Scientist: How does a binder grip a site that mixes greasy side chains with exposed backbone and positive charges? That is the problem posed by this DUF1499 domain-containing protein from Alphaproteobacteria.

The target is: MIKDFPLDFARFTKIWKPNQFLVLPAGFAAQQKPDLEAGVFAASIAQVTEAWLEILRSQPRVSDIRQDEGQIEAIQRTPLVGFPDWITAMPVDLGAGKASICVFSRSKYGIRDMGVNEKRVRLWLALLAQKLPTGS

The starting minibinder, our first reference, is: GKKKLTEKELKQLTKNIREEFEYFKKLVENGEEDFESPEEFYKLMKKAKKVLLKAAKKNKEAAKELGLKDELDEEAIKKEFDKLFEIFKKKNQ

Computed backbone of the complex, before any changes:
């Protein structure tokens, strides 16, 4: 059971582990720097949310999808043993018909993830960009 | 119904076994810092052993059916698990 949902993207700090990956919109007020800055979409947060949910449903071994306070969280498991990673996302309203997204992906166990969290997030953001018009 | 694996599926199964086994070895070697108790970690170790050995056996059978070399060594994997359980026992005495 995950106890840190909804996640306070502005205030939380990552534990120093390479098995995590954090994405924040440019200029998002947070206590830490993201690993990657999210793009901007010409969309509402409702549209970003629905696109993200479609992506989650399209990906292998993703389950336990839940929503709370505008955030979406899911678990993706490895094919055999089922080692879990948590992925938490929060669409962000930028105003003027634009939105972006915070994403935090991390492994439940261990210190190292062999780059899985980064690869997943980059793939899912690329899929999101295919579903939504650019806001730039 | 049960389907025979293709060569592509066999390669993927072999890759999955190697990656998850290596990940598991690192969990044991680095300790169980992220577990609530040694008992929780021990349950995960038993599950990982059962699942990965069953997968390795399936990999061996599929390779034989396709006339391909088994790229995994099930007996070596068993010996590696024995070593991992000993590491766990020493850390949690």
């Amino acid at each position: 059971m995950i106890k840190d949902f909804p996640l306070d993207f502005a205030r939380f700090t990552k534990i120093w582990k390479p098995n995590q990956f954090l994405v924040l919109p440019a200029g998002f007020a947070a206590q830490q720097k993201p690993d990657l800055e999210a793009g901007v979409f010409a969309a509402s947060i409702a549209q970003v949310t629905e696109a993200w949910l479609e992506i989650l449903r399209s990906q292998p071994r993703v389950s336990d999808i839940r929503q709370d306070e505008g955030q979406i969280e899911a678990i993706q498991r490895t094919p055999l043993v089922g080692f879990p990673d948590w992925i938490t996302a929060m669409p962000v309203d930028l105003g003027a018909g634009k939105a972006s997204i915070c994403v935090f992906s991390r492994s439940k166990y261990g210190i190292r993830d062999m780059g899985v969290n980064e690869k997943r997030v980059r793939l899912w953001l690329a899929l999101l960009a295919q579903k939504l018009p650019t806001g730039s | 119904g049960k389907k025979k694996l293709t060569e592509k599926e066999l390669k993927q199964l072999t890759k999955n076994i190697r990656e998850e086994f290596e990940y598991f070895k690192k969990l044991v070697e680095n300790g169980e810092e992220d577990f609530e108790s040694p008992e929780e970690f021990y349950k995960l170790m038993k599950k990982a052993k059962k699942v990965l050995l069953k997968a390795a056996k399936k990999n061996k059978e599929a390779a034989k059916e396709l006339g391909l070399k088994d790229e995994l060594d099930e007996e070596a994997i068993k010996k590696e698990f024995d070593k991992l359980f000993e590491i766990f026992k020493k850390k949690n005495q």

Colleague: The structures and binding effects here are a model's informed guesses, not measurements. One part of the target's site runs from Thr78 to Phe83, another along the loop around Tyr109 and Arg112. The binder meets them mainly with its first two helices.

Scientist: Take aspartate in place of the binder's Lys26, which sits in helix 1 near the target's Arg112, and lysine in place of Ala76, in helix 3 without steady target contact. Is that a predicted improvement?

Colleague: Yes, and both carry forward. Asp26 forms a salt bridge with Arg112 and hydrogen-bonds to the target backbone at Ile111 and Arg112. Lys76 finds no steady partner. Turning repulsion into attraction probably helps, though neither change is tested alone.

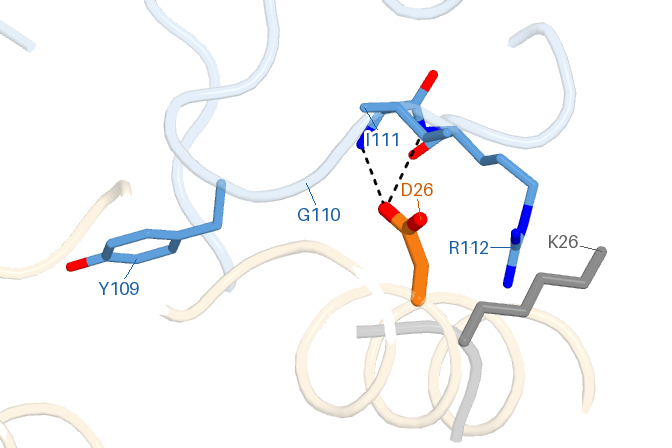
Aspartate in place of Lys26 beside Ile111 and Arg112, with the old side chain gray, the new orange and target residues blue. In every panel, a dashed line is a polar contact in that particular model; a bond that most other predictions lack is treated as absent in the text.

Scientist: Glu20, in helix 1, hydrogen-bonds to the target's Thr78 and the backbone of Leu80 and Val81. Leu52, in helix 2, packs against those last two. Do aspartate in place of Glu20 and glutamine in place of Leu52 help or harm?

Colleague: They harm predicted binding greatly. Asp20 keeps the hydrogen bonds, but Gln52 only grazes Val81. A shorter acid may fit poorly, and a polar amide probably covers greasy side chains badly.

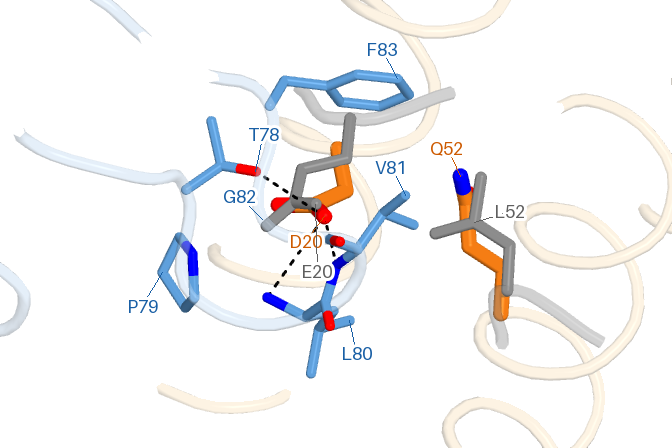
Aspartate in place of Glu20 and glutamine in place of Leu52, near Thr78, Leu80 and Val81.

Scientist: Where does a mutant land with leucine in place of Glu20 and phenylalanine in place of Asn16, a helix 1 residue resting on the target's Pro79 and Leu80?

Colleague: Far below the reference, by prediction. The binder shifts, and both new residues scarcely reach the target. Leucine cannot accept hydrogen bonds, which may unmoor the helix.

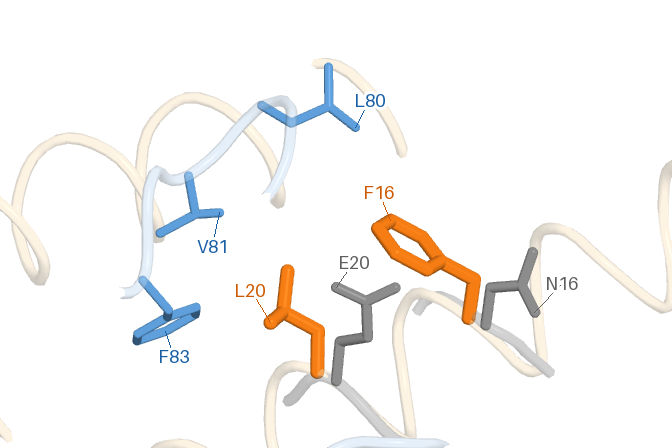
Leucine in place of Glu20 and phenylalanine in place of Asn16, near Leu80, Val81 and Phe83, with the old binder laid onto the new pose.

Scientist: What's the verdict on tryptophan in place of Asp26, the partner of the target's Arg112, with tyrosine in place of Leu52, which covers Leu80 and Val81?

Colleague: Unfavorable, with much weaker predicted binding. Tyr52 keeps that packing, but Trp26 merely brushes the target's Gly110. Losing the salt bridge and backbone hydrogen bonds is the likelier cause.

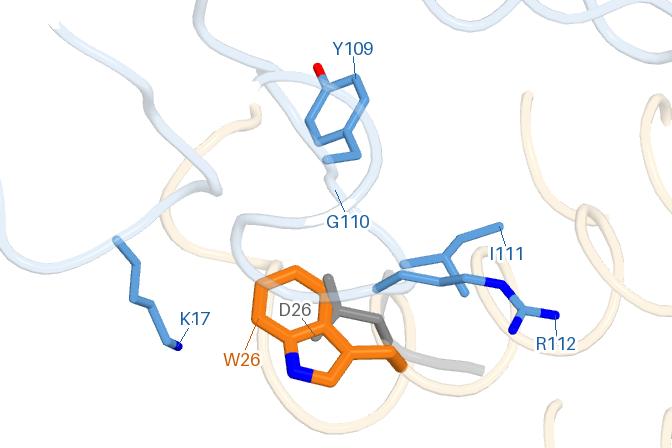
Tryptophan in place of Asp26, beside Gly110, Ile111 and Arg112.

Scientist: Would leucine in place of Asn16 and tyrosine in place of Glu20, both facing the target's Leu80, improve things?

Colleague: No, the prediction is a long step backward. It offers no reliable bound arrangement, so there are no contacts to interpret.

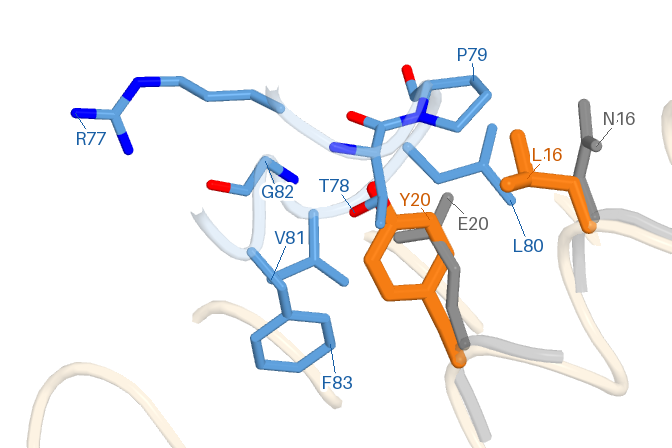
Tyrosine in place of Glu20 and leucine in place of Asn16, near Thr78 through Phe83, with the mutant laid onto the earlier pose.

Scientist: In helix 1, Tyr23 touches the target's Phe83, Asp113 and Met114, and Leu27 touches Tyr109. Do glutamate in place of Tyr23 and phenylalanine in place of Leu27 help or harm?

Colleague: Neither, really, in the prediction. Glu23 keeps only Phe83, while Phe27 reaches both Phe83 and Tyr109. Added aromatic packing may offset the loss.

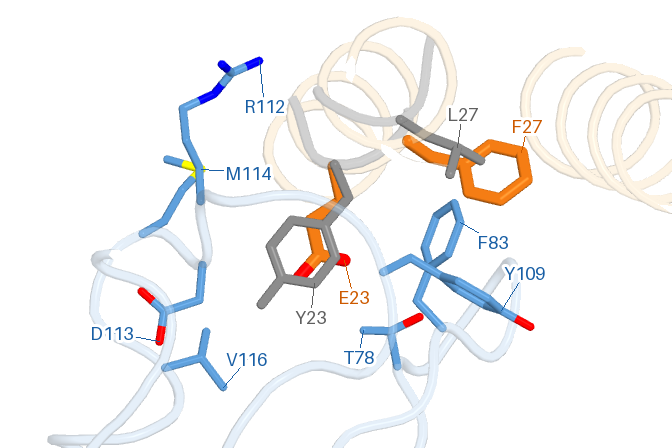
Glutamate in place of Tyr23 and phenylalanine in place of Leu27, near Phe83, Tyr109 and Met114.

Scientist: Ile17, in helix 1, and Val51, in helix 2, both touch the target's Leu80. Where do valine in place of Ile17 and isoleucine in place of Val51 leave us?

Colleague: On par with the reference, as modelled. Both keep their partners, suggesting some latitude in hydrophobic size.

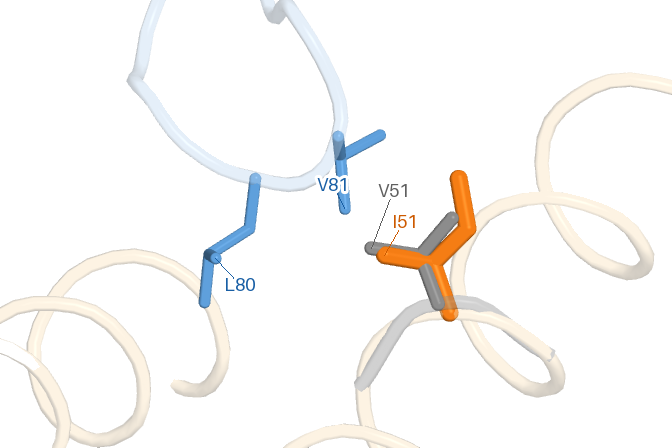
Isoleucine in place of Val51, beside Leu80 and Val81.

Scientist: And the verdict on alanine in place of the hydrogen-bonding Glu20, with tryptophan in place of Phe35, a binder loop residue against the target's Tyr109?

Colleague: Strongly unfavorable for predicted binding, with no trustworthy placement of the binder. Alanine cannot supply glutamate's hydrogen bonds, though tryptophan's bulk could also matter.

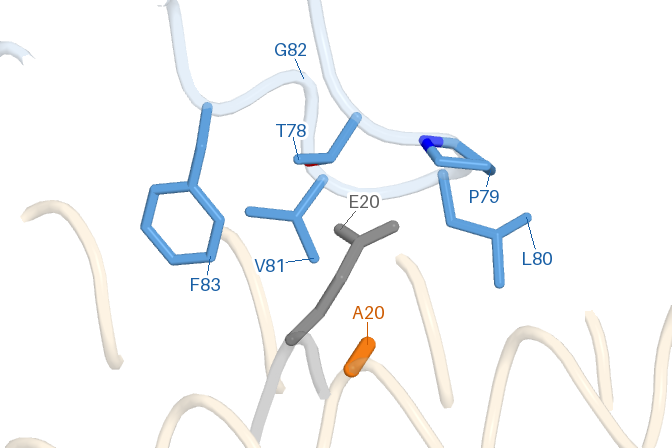
Alanine in place of Glu20, near Thr78, Leu80 and Val81.

Scientist: Tyr23 also hydrogen-bonds to the target's Asp113 backbone, and Val51 touches Leu80 and Val81. Is phenylalanine in place of Tyr23, with isoleucine in place of Val51, an improvement?

Colleague: Yes, a predicted improvement, and this becomes the reference. Phe23 loses that bond but keeps its packing and adds the target's Thr78. Ile51 keeps the same partners and appeared in a neutral pair earlier, so a better-seated ring is a plausible, unproven explanation.

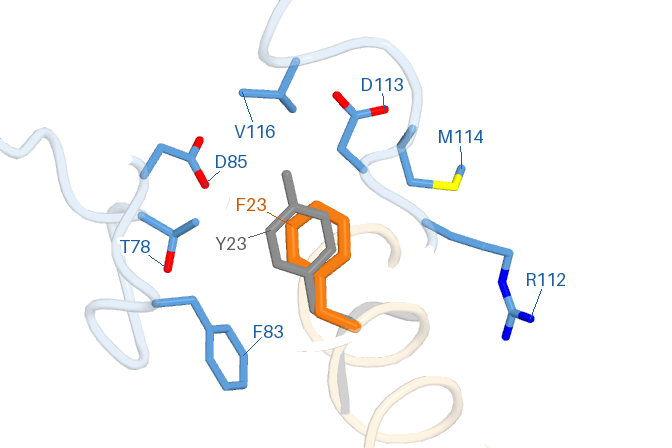
Phenylalanine in place of Tyr23, among Thr78, Phe83, Asp113 and Met114.

Scientist: Do asparagine in place of Glu20, the partner of the target's Thr78, and valine in place of Phe35, against Tyr109, help or harm?

Colleague: They do great harm to modelled binding. Asn20 bonds to the target backbone at Pro79 and Val81 but misses Thr78, and Val35 loses Tyr109. Both may be too short.

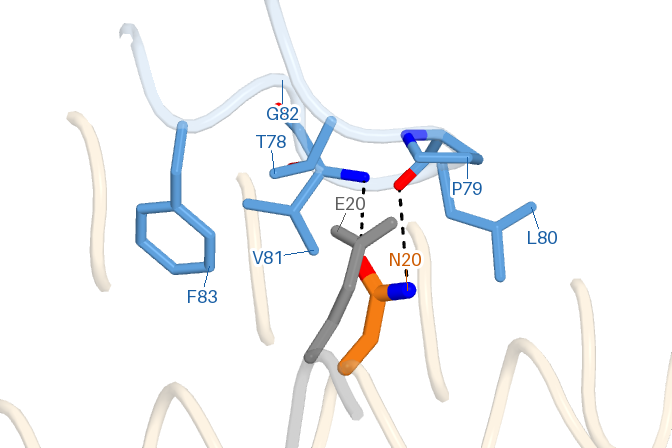
Asparagine in place of Glu20, near Thr78, Pro79 and Val81.

Scientist: Leu27 now touches the target's Phe83 and Tyr109, while Phe41, in helix 2, has no steady target contact. Where do isoleucine in place of Leu27 and methionine in place of Phe41 land?

Colleague: Above the reference in the prediction, so both are kept. Ile27 has the same partners and Met41 has none. Elsewhere, the binder's Glu19 gains the target's Met114, and Leu44 gains Phe83. Subtle repacking is possible, but the contacts don't identify the responsible change.

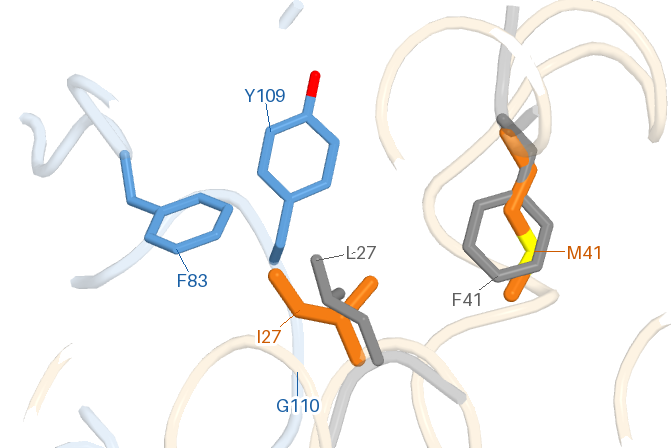
Isoleucine in place of Leu27 and methionine in place of Phe41, with Phe83 and Tyr109.

Scientist: What's the verdict on arginine in place of Glu20, bonded to the target backbone, and histidine in place of Asn30, which touches the target's Ile111 from helix 1?

Colleague: Unfavorable: far weaker computed binding. His30 keeps Ile111, while Arg20 touches Thr78 and Leu80 without hydrogen bonding. Arginine is a donor, and this spot seems to want an acceptor.

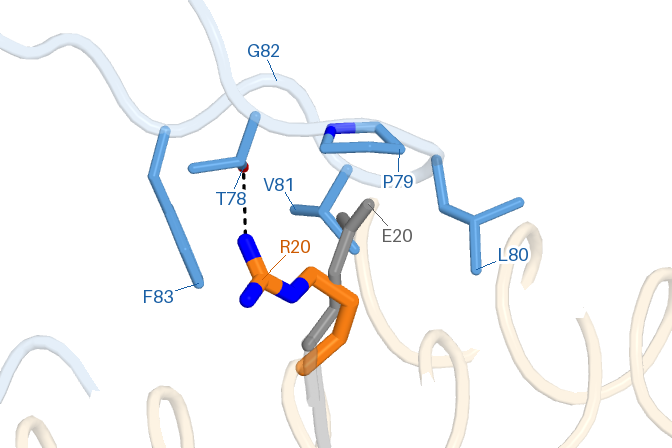
Arginine in place of Glu20, near Thr78, Leu80 and Val81.

Scientist: Phe24, in helix 1, skims the target's Phe83, and Ala55, in helix 2, skims Leu80. Do tyrosine in place of Phe24 and phenylalanine in place of Ala55 improve matters?

Colleague: No, they are a predicted step backward. Tyr24 stays marginal and Phe55 packs against Leu80, but the new contacts of Glu19 and Leu44 vanish. Extra bulk may disturb the fit.

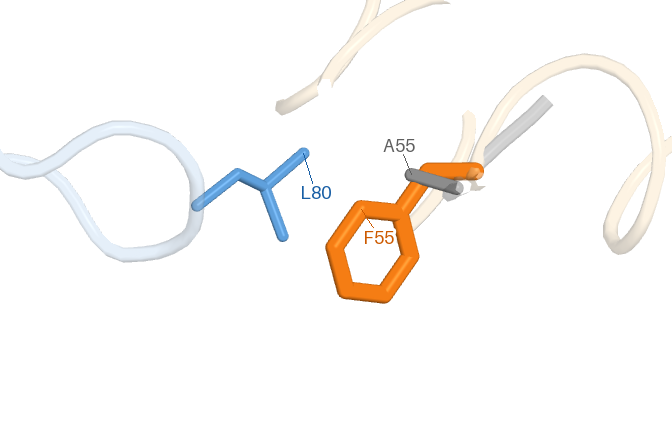
Phenylalanine in place of Ala55, beside Leu80.

Scientist: Does it help or harm to put methionine in place of Glu19, on helix 1 against the target's Met114, and isoleucine in place of Leu52, against Leu80 and Val81?

Colleague: Neither, as predicted. Met19 only grazes the target's Val116, and Ile52 keeps Val81 alone. The lost contacts appear dispensable.

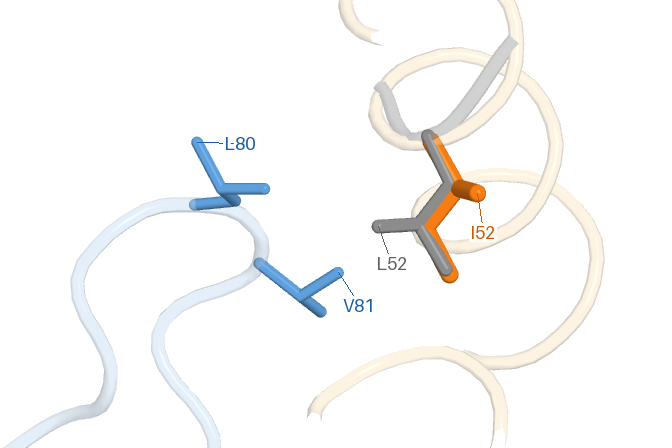
Isoleucine in place of Leu52, beside Leu80 and Val81.

Scientist: Asp34, ending helix 1, forms a salt bridge with the target's Lys17 and bonds to the Gly110 backbone. Glu22, in the same helix, brushes Met114. Where do tryptophan in place of Asp34 and isoleucine in place of Glu22 land?

Colleague: Far below the reference, by prediction. Ile22 packs against Met114, and Trp34 against Lys17, Tyr109 and Gly110, but packing apparently cannot replace the lost polar bonds.

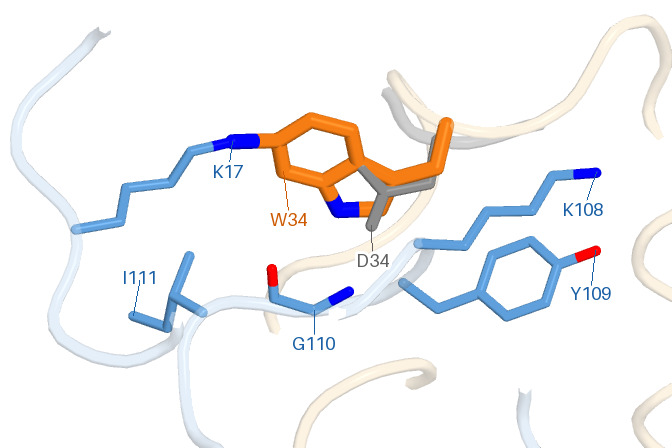
Tryptophan in place of Asp34, near Lys17, Tyr109 and Gly110.

Scientist: And the verdict on serine in place of Asp26, paired with the target's Arg112, and methionine in place of Leu44, which touches Phe83 and Tyr109 from helix 2?

Colleague: Unfavorable, with weaker predicted binding. Ser26 retains the backbone hydrogen bonds but loses the salt bridge, and Met44 hardly reaches Phe83. Either loss could matter.

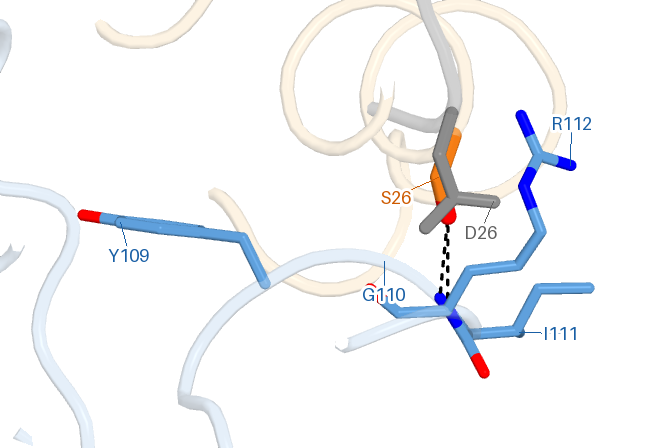
Serine in place of Asp26, beside Ile111 and Arg112.

Scientist: Which design comes out best overall?

Colleague: The one carrying Phe23, Asp26, Ile27, Met41, Ile51 and Lys76. It is predicted to bind far better than the start, with a confidently modelled interface.

Its sequence is: GKKKLTEKELKQLTKNIREEFEFFKDIVENGEEDFESPEEMYKLMKKAKKILLKAAKKNKEAAKELGLKDELDEEKIKKEFDKLFEIFKKKNQ

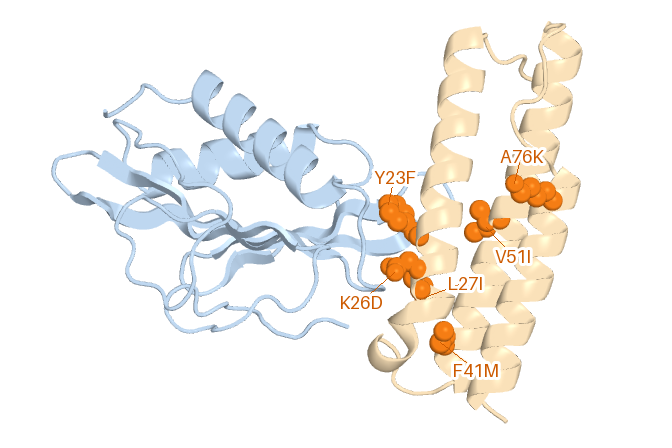
The final complex, with the target pale blue, the binder pale orange and side chains that differ from the start as orange spheres.

Scientist: So what does this target want?

Colleague: The predictions favor three acidic anchors on the binder: Glu20 for the target's Thr78 and nearby backbone, Asp26 for Arg112, and Asp34 for Lys17 and Gly110. Every mutant replacing one fares worse, though always alongside a second change.

Around them, the predictions favor hydrophobic side chains. The binder's Phe23, Ile27, Phe35 and Leu44 cover the target's Phe83 and Tyr109, while Leu13, Ile17, Ile51 and Leu52 surround Leu80 and Val81. Modest hydrophobic swaps there are tolerated. They argue against trading the acids for bulk or positive charge, and, more tentatively, against a polar residue at binder position 52 or a large ring at 55.